# Shaping a Minibinder Against YfcL

Our target was YfcL, a protein from Alteromonadaceae. Its site was largely helical, mixing aromatic side chains, glycines and charged residues, with a loop along one edge.

The target sequence: MSEPIYVQKILDQLDTMMESEDADALFISGYLRGQVTYVVGQLEINQQLTENTFIKEVNKALVTARQSGELSSQDAEFVEQAWATLLK

The starting 91-residue minibinder: MFVVLDGAVVEVVRELMKDEDFQALSFEEKMDRVRETMREEGGDVIEAAIAAVEAEGASPEEAREAVQAQIDKHAQNNLLARNRIAEQRRQ

Co-folded model of the target and the binder:
């Protein structure tokens, strides 16, 4: 089963980033890939996966991570900037 | 495609990281606990992933190895990210 192009494009970029020796890139890719795969899996189970729902739910997850204190402000900024770059 | 499998790994890691005893484990001990929990709780997702790999032409043994490698890869990456988060909270 293949994912929609908009999902696969994101996952491919994250998988490439996971090959980096840069510690920040490894953190960013691992964290985002976890959030992306969780969101996609949940939306697919509910038959609600579209490009809009995918982006919306990942954005919500990142906002929650900052607001809950899960991520420091610096790490939240790293992740949010990377996510915005992946969406271009 | 392993997206549902990868999501299950994320859930297992997330739940385990809520436990202070788990957080105190070494990285390798954490990996072992994730593998164990996936075997105990992720059977349906693992079976579906194995079947998908077999459908692409892999032998049963090759399919199991590929699925285990996928679990290990993404558990490792998720644990590294969560450990960084936990270390920052000690400040």
């Amino acid at each position: 089963m293949s994912e929609p192009i908009y999902v696969q494009k994101i996952l491919d970029q994250l998988d490439t980033m996971m090959e980096s020796e840069d510690a920040d890139a490894l953190f960013i890719s691992g964290y985002l890939r976890g959030q992306v795969t969780y969101v996609v899996g949940q939306l697919e189970i509910n038959q609600q996966l579209t490009e809009n729902t995918f982006i919306k739910e990942v954005n919500k997850a990142l906002v929650t991570a900052r607001q809950s204190g899960e991520l420091s402000s610096q790490d939240a900024e790293f992740v949010e900037q990377a996510w915005a770059t992946l969406l271009k | 495609m392993f997206v549902v499998l990868d999501g299950a790994v994320v859930e297992v890691v997330r739940e385990l990281m809520k436990d202070e005893d788990f957080q105190a484990l070494s990285f390798e001990e954490k990996m072992d606990r994730v593998r164990e929990t996936m075997r105990e709780e992720g059977g349906d997702v693992i079976e579906a992933a194995i079947a998908a790999v077999e459908a692409e032409g892999a032998s049963p043994e090759e399919a199991r190895e590929a699925v285990q490698a996928q679990i290990d890869k993404h558990a490792q990456n998720n644990l590294l990210a969560r450990n960084r988060i936990a270390e920052q909270r000690r400040q």

Every structure and binding change here was predicted by computation, and none was confirmed by measurement.

At the start, binder helix 1 lay along target R33, G34, T37 and Y38. Binder helix 4 ran past target M18, F27 and Y31 toward the loop around E70. All substitutions were in the binder.

## Along the two contact helices

We began with G7→Q and L80→I. G7 only grazed target T37 and Y38, and L80 had no lasting contact. With this variant, binding was expected to increase relative to the start.

Q7 rested against target Y38 and G41, while I80 stayed free. Glutamine may have filled space that glycine left empty, although binder K73 also gained a salt bridge to target D15. Both substitutions were kept.

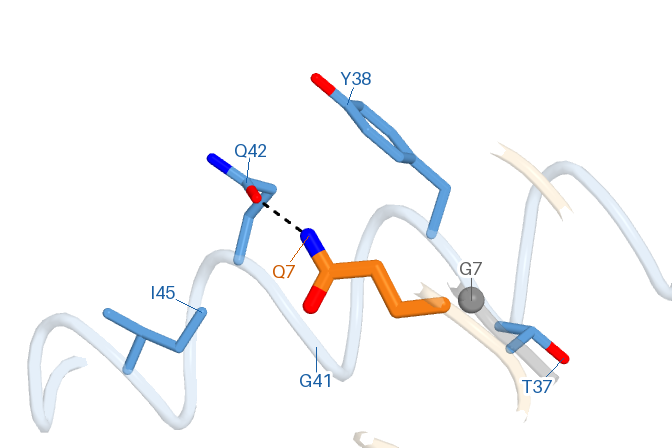
G7→Q near target T37, Y38 and G41, with the old side chain gray, the new one orange and target residues blue. In every panel, a dashed line is a polar contact in that particular model; the text follows the consensus of the predictions, so the two can differ.

Next came V3→L and N77→S. V3 touched target E3 and V40, and N77 touched target M18. When these entered the best design so far, predicted binding improved.

L3 kept valine's partners and added target T37, plausibly through its longer hydrophobic reach, while S77 stayed against target M18. Both were carried forward.

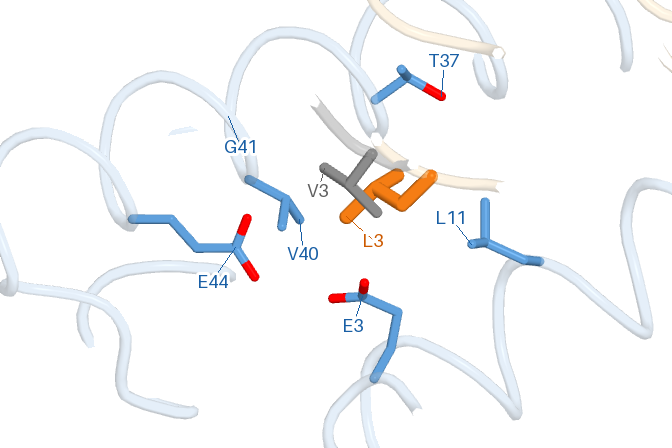
V3→L among target E3, T37 and V40.

## The ends of the contact helices

We turned to R84→K and Q88→R. R84 formed salt bridges with target D24 and D75 and lay against F27, while Q88 hydrogen-bonded to target D75. Modeling suggested that the pair greatly loosened binding.

No reliable pose emerged. Lysine may be unable to span two carboxylates as arginine's broad guanidinium can, but either substitution could have been responsible. Neither was kept.

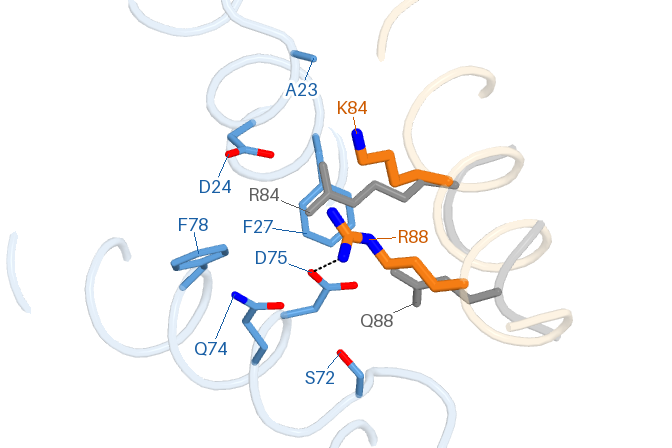
R84→K and Q88→R near target D24, F27, S72 and D75.

The next entry paired E11→L with R89→K. E11 had no stable contact by then, and R89 just brushed target E70. The prediction was an improvement on the best design so far.

L11 settled against target Y38, while K89 remained marginal. An aromatic ring probably suited leucine better than a charged glutamate. Both substitutions stayed.

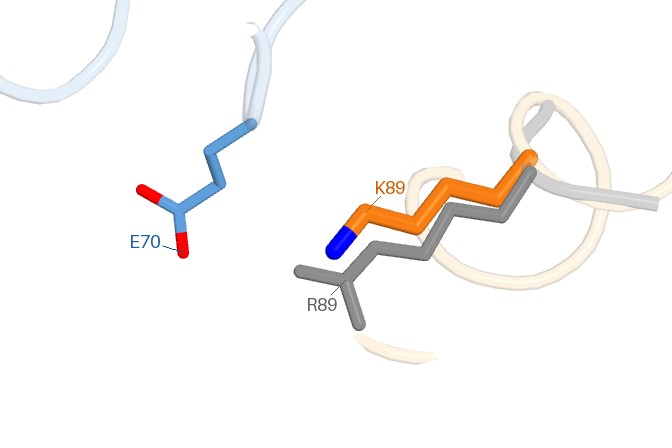
R89→K beside target E70.

Then came R14→W and I80→L. R14 hydrogen-bonded to target Q35, and I80 now touched target L26. In predicted binding, this variant was improved.

W14 covered target G34, Q35 and Y38, and L80 stayed on target L26. The broad indole ring may have more than repaid the lost hydrogen bond and the loss of binder K73's salt bridge. This became the best design so far.

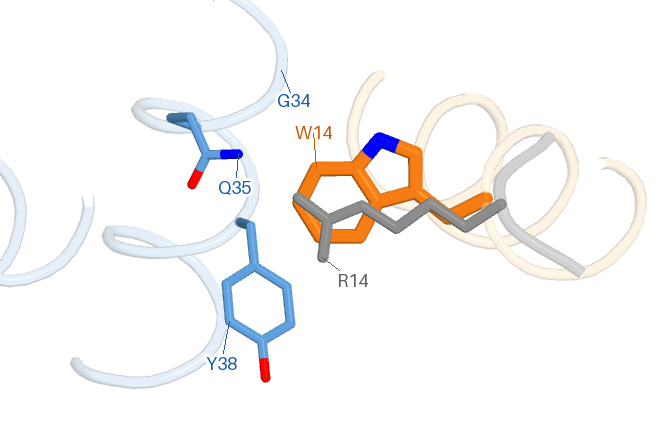
R14→W beside target G34, Q35 and Y38.

## Around the target's aspartates

Another design combined V10→N and R84→Y. V10 sat against target G34 and T37, and R84 bridged target D24 and D75 beside F27. What happened to predicted binding was that it went down sharply.

N10 hydrogen-bonded to target T37 and the G34 backbone. Y84 touched target F27 and hydrogen-bonded to D75. These neutral bonds apparently could not replace the salt bridges, and burying a polar asparagine may have added a cost. The pair was dropped.

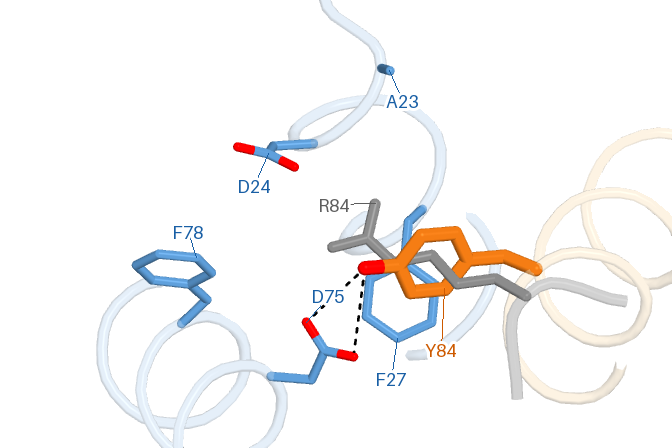
R84→Y near target D24, F27 and D75.

Next were S77→V, at the contact with target M18, and R84→E, at the bridges to target D24 and D75. With this variant, binding was expected to decrease greatly.

V77 still touched target M18 and E84 still touched target F27, but the salt bridges vanished. A negative charge near two aspartates probably brought repulsion as well. Neither substitution survived.

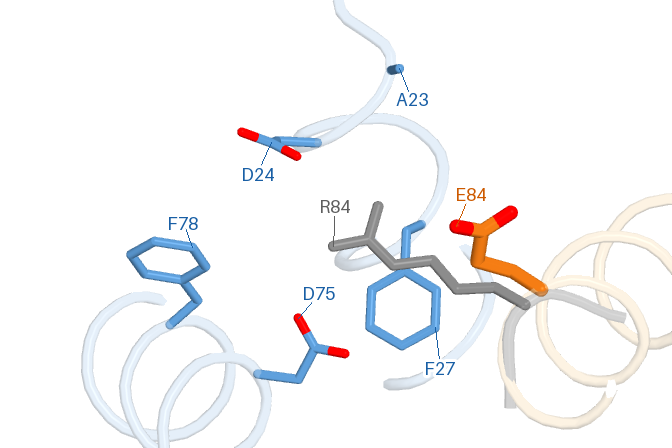
R84→E near target D24, F27 and D75.

## The middle of the site

We moved to W14→M and H74→L. W14 covered target G34, Q35 and Y38, while H74 lay against target M18 and R33. When these were introduced, predicted binding declined.

M14 found no lasting partner, and L74 kept only target R33. Lost packing at both positions was a likely cause, and the design was set aside.

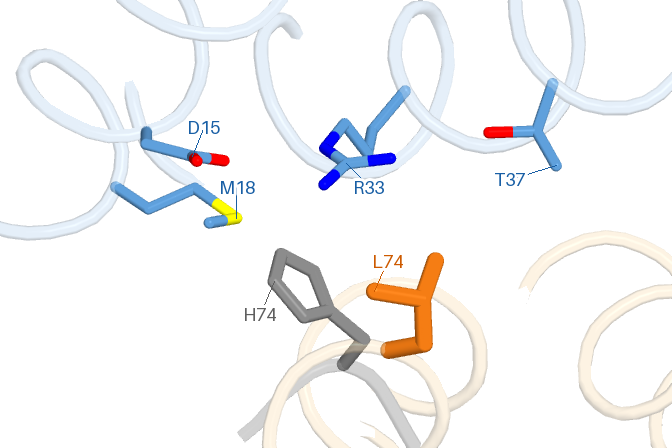
H74→L near target D15, M18 and R33.

Then came M1→L and A81→I. Binder M1 skimmed target E3, while A81 nestled against target F27, G30 and Y31. The modeled complex suggested much looser binding.

L1 hardly reached the target. I81 kept alanine's partners, but binder V10, W14 and S77 each lost a contact. A branched side chain facing target G30 may have wedged the helices apart. Both were discarded.

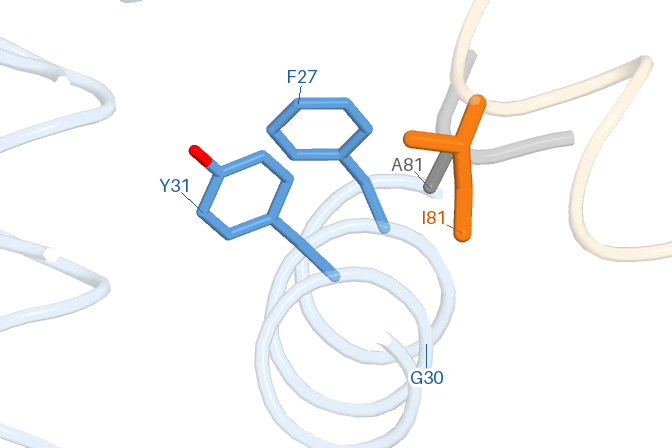
A81→I against target F27, G30 and Y31.

## The target's loop

The next entry joined L80→I with Q88→F. L80 touched target L26, and Q88 hydrogen-bonded to target D75. The computed result was an improvement on the best design so far.

F88 lay across target E70, L71 and S72, while I80 only brushed target L26. Aromatic packing on the loop seemingly outweighed the lost hydrogen bond, along with the loss of binder R82's salt bridge to target E70 and some of binder I85's packing. Both were carried forward.

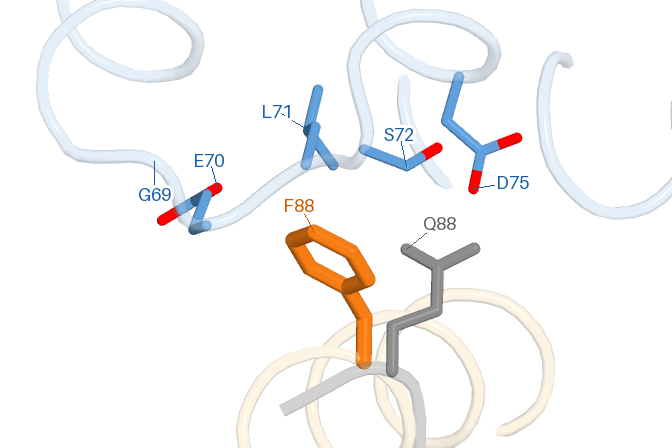
Q88→F beside target E70, L71, S72 and D75.

## Along the target helix bearing R33

We came to D6→S and E56→L. D6 formed a salt bridge with target R33, while E56, on helix 3, had no regular target partner. In predicted binding, the variant was severely impaired.

S6 merely grazed target T37, and L56 made no steady contact. Losing the charge pair seemed the likelier cause, though an effect on the binder's fold remained possible. Neither was kept.

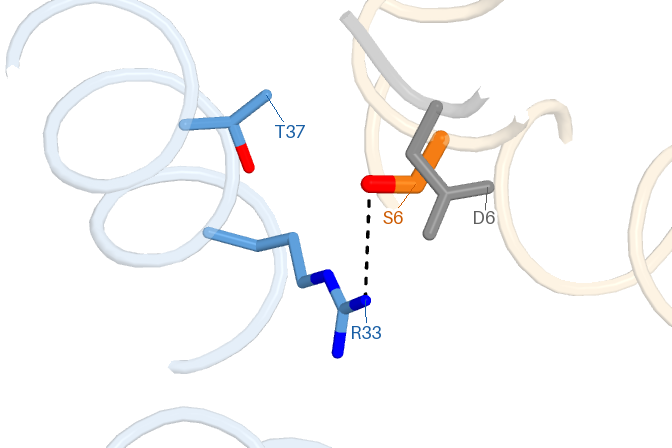
D6→S near target R33 and T37.

D6→S then appeared with N78→G. D6 was paired with target R33, and N78 lightly touched target G34 and G30. What predicted binding did here was fall steeply.

The salt bridge disappeared again, and G78 had no stable contact. Glycine can destabilize a helix, but two setbacks sharing D6→S pointed toward the aspartate, without isolating it. This pair was also dropped.

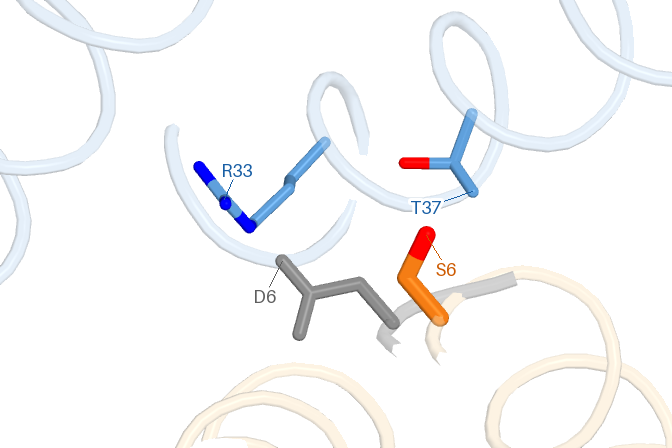
D6→S, from the design containing N78→G, beside target R33 and T37.

Next came W14→L and R82→Q. W14 spanned target G34, Q35 and Y38, while R82 now only skimmed target Y31 and Q35. With this variant, binding was expected to fall far below the best design so far.

Neither new residue held a contact, and binder K73 sat close to the similarly charged target R33. Leucine, like methionine, was probably too small to stand in for tryptophan. The design was not retained.

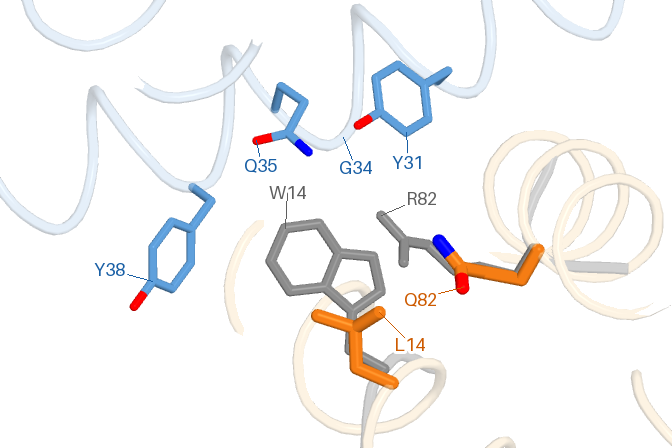
W14→L and R82→Q near target Y31, G34, Q35 and Y38.

Another design paired V10→L with A81→R. V10 touched target G34 and T37, and A81 touched target F27, G30 and Y31. When these were introduced, predicted binding declined drastically.

There was no dependable pose from which to read contacts. Both positions faced target glycines, where helices can approach closely, so crowding was a plausible explanation. Both substitutions were rejected.

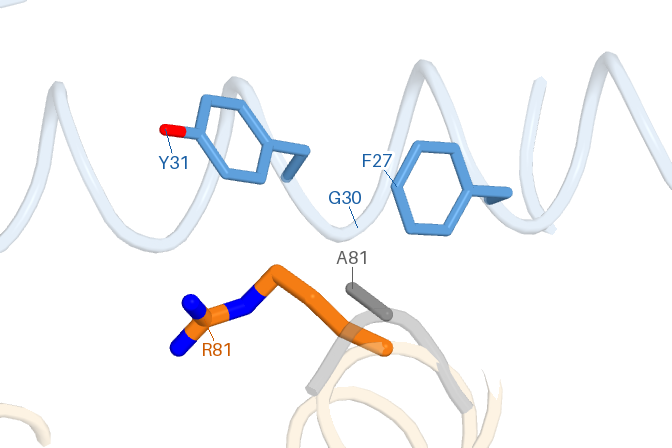
A81→R near target F27, G30 and Y31.

Then came D6→Y, at the salt bridge to target R33, and W14→S, over target G34, Q35 and Y38. The modeled complex suggested that binding loosened greatly.

Y6 reached target L11 and T37, S14 held no contact, and binder L11 lost target Y38. Tyrosine's packing presumably could not compensate for losing both the charge pair and the indole surface. Neither was adopted.

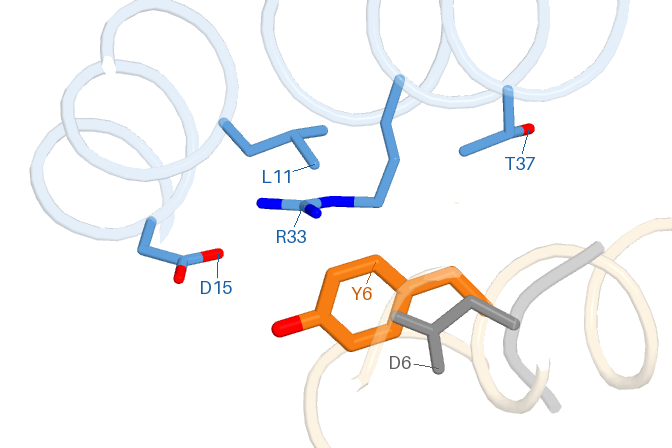
D6→Y among target L11, D15, R33 and T37.

We turned to D6→R and Q7→G. D6 paired with target R33, and Q7 rested on target T37 and G41. This entry was computed to be a large regression from the best design so far.

No trustworthy pose was found. Arginine might have repelled target R33, while glycine would have surrendered glutamine's packing. The pair was left behind.

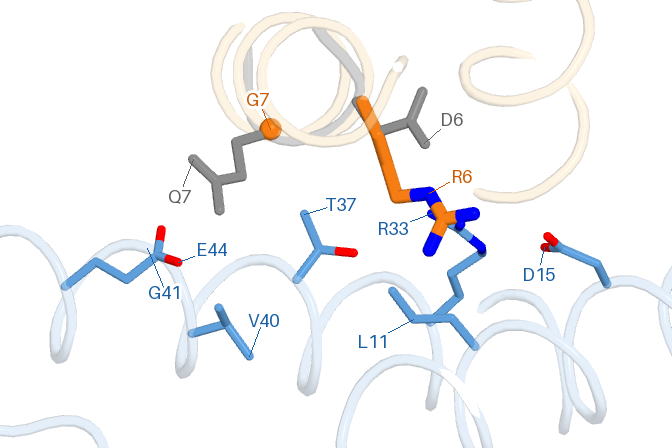
Q7→G and D6→R, laid onto the earlier design's pose, near target R33, T37 and G41.

## The whole interface

The best design overall was the one that introduced Q88→F. It carried V3→L, G7→Q, E11→L, R14→W, N77→S, L80→I, Q88→F and R89→K. It was predicted to bind far better than the start, with a confidently modeled interface.

Its sequence: MFLVLDQAVVLVVWELMKDEDFQALSFEEKMDRVRETMREEGGDVIEAAIAAVEAEGASPEEAREAVQAQIDKHAQSNLIARNRIAEFKRQ

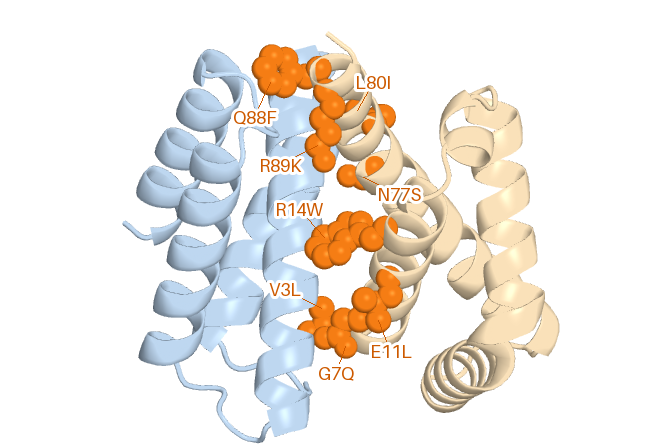
The final complex, with the target pale blue, the binder pale orange and side chains that differ from the start as orange spheres.

So what did YfcL want from a binder? Because substitutions came in pairs, the individual preferences remained inferences. The predictions favored two charged anchors: binder D6 facing target R33, and binder R84 facing target D24 and D75. They also favored compact nonpolar residues opposite the target's glycines, with binder A81 at G30 and binder V10 at G34.

Around that center, they favored generous packing: binder L3 on target V40, binder Q7 on target G41, binder L11 and W14 on target Y38, and binder F88 on the loop. Binder H74 and S77 covered target M18, and binder I85 met target Y31 and L71. Position 80 accepted leucine or isoleucine.

The predictions argued against neutralizing or reversing either anchor, shrinking the tryptophan, or adding bulk where the helices met most closely.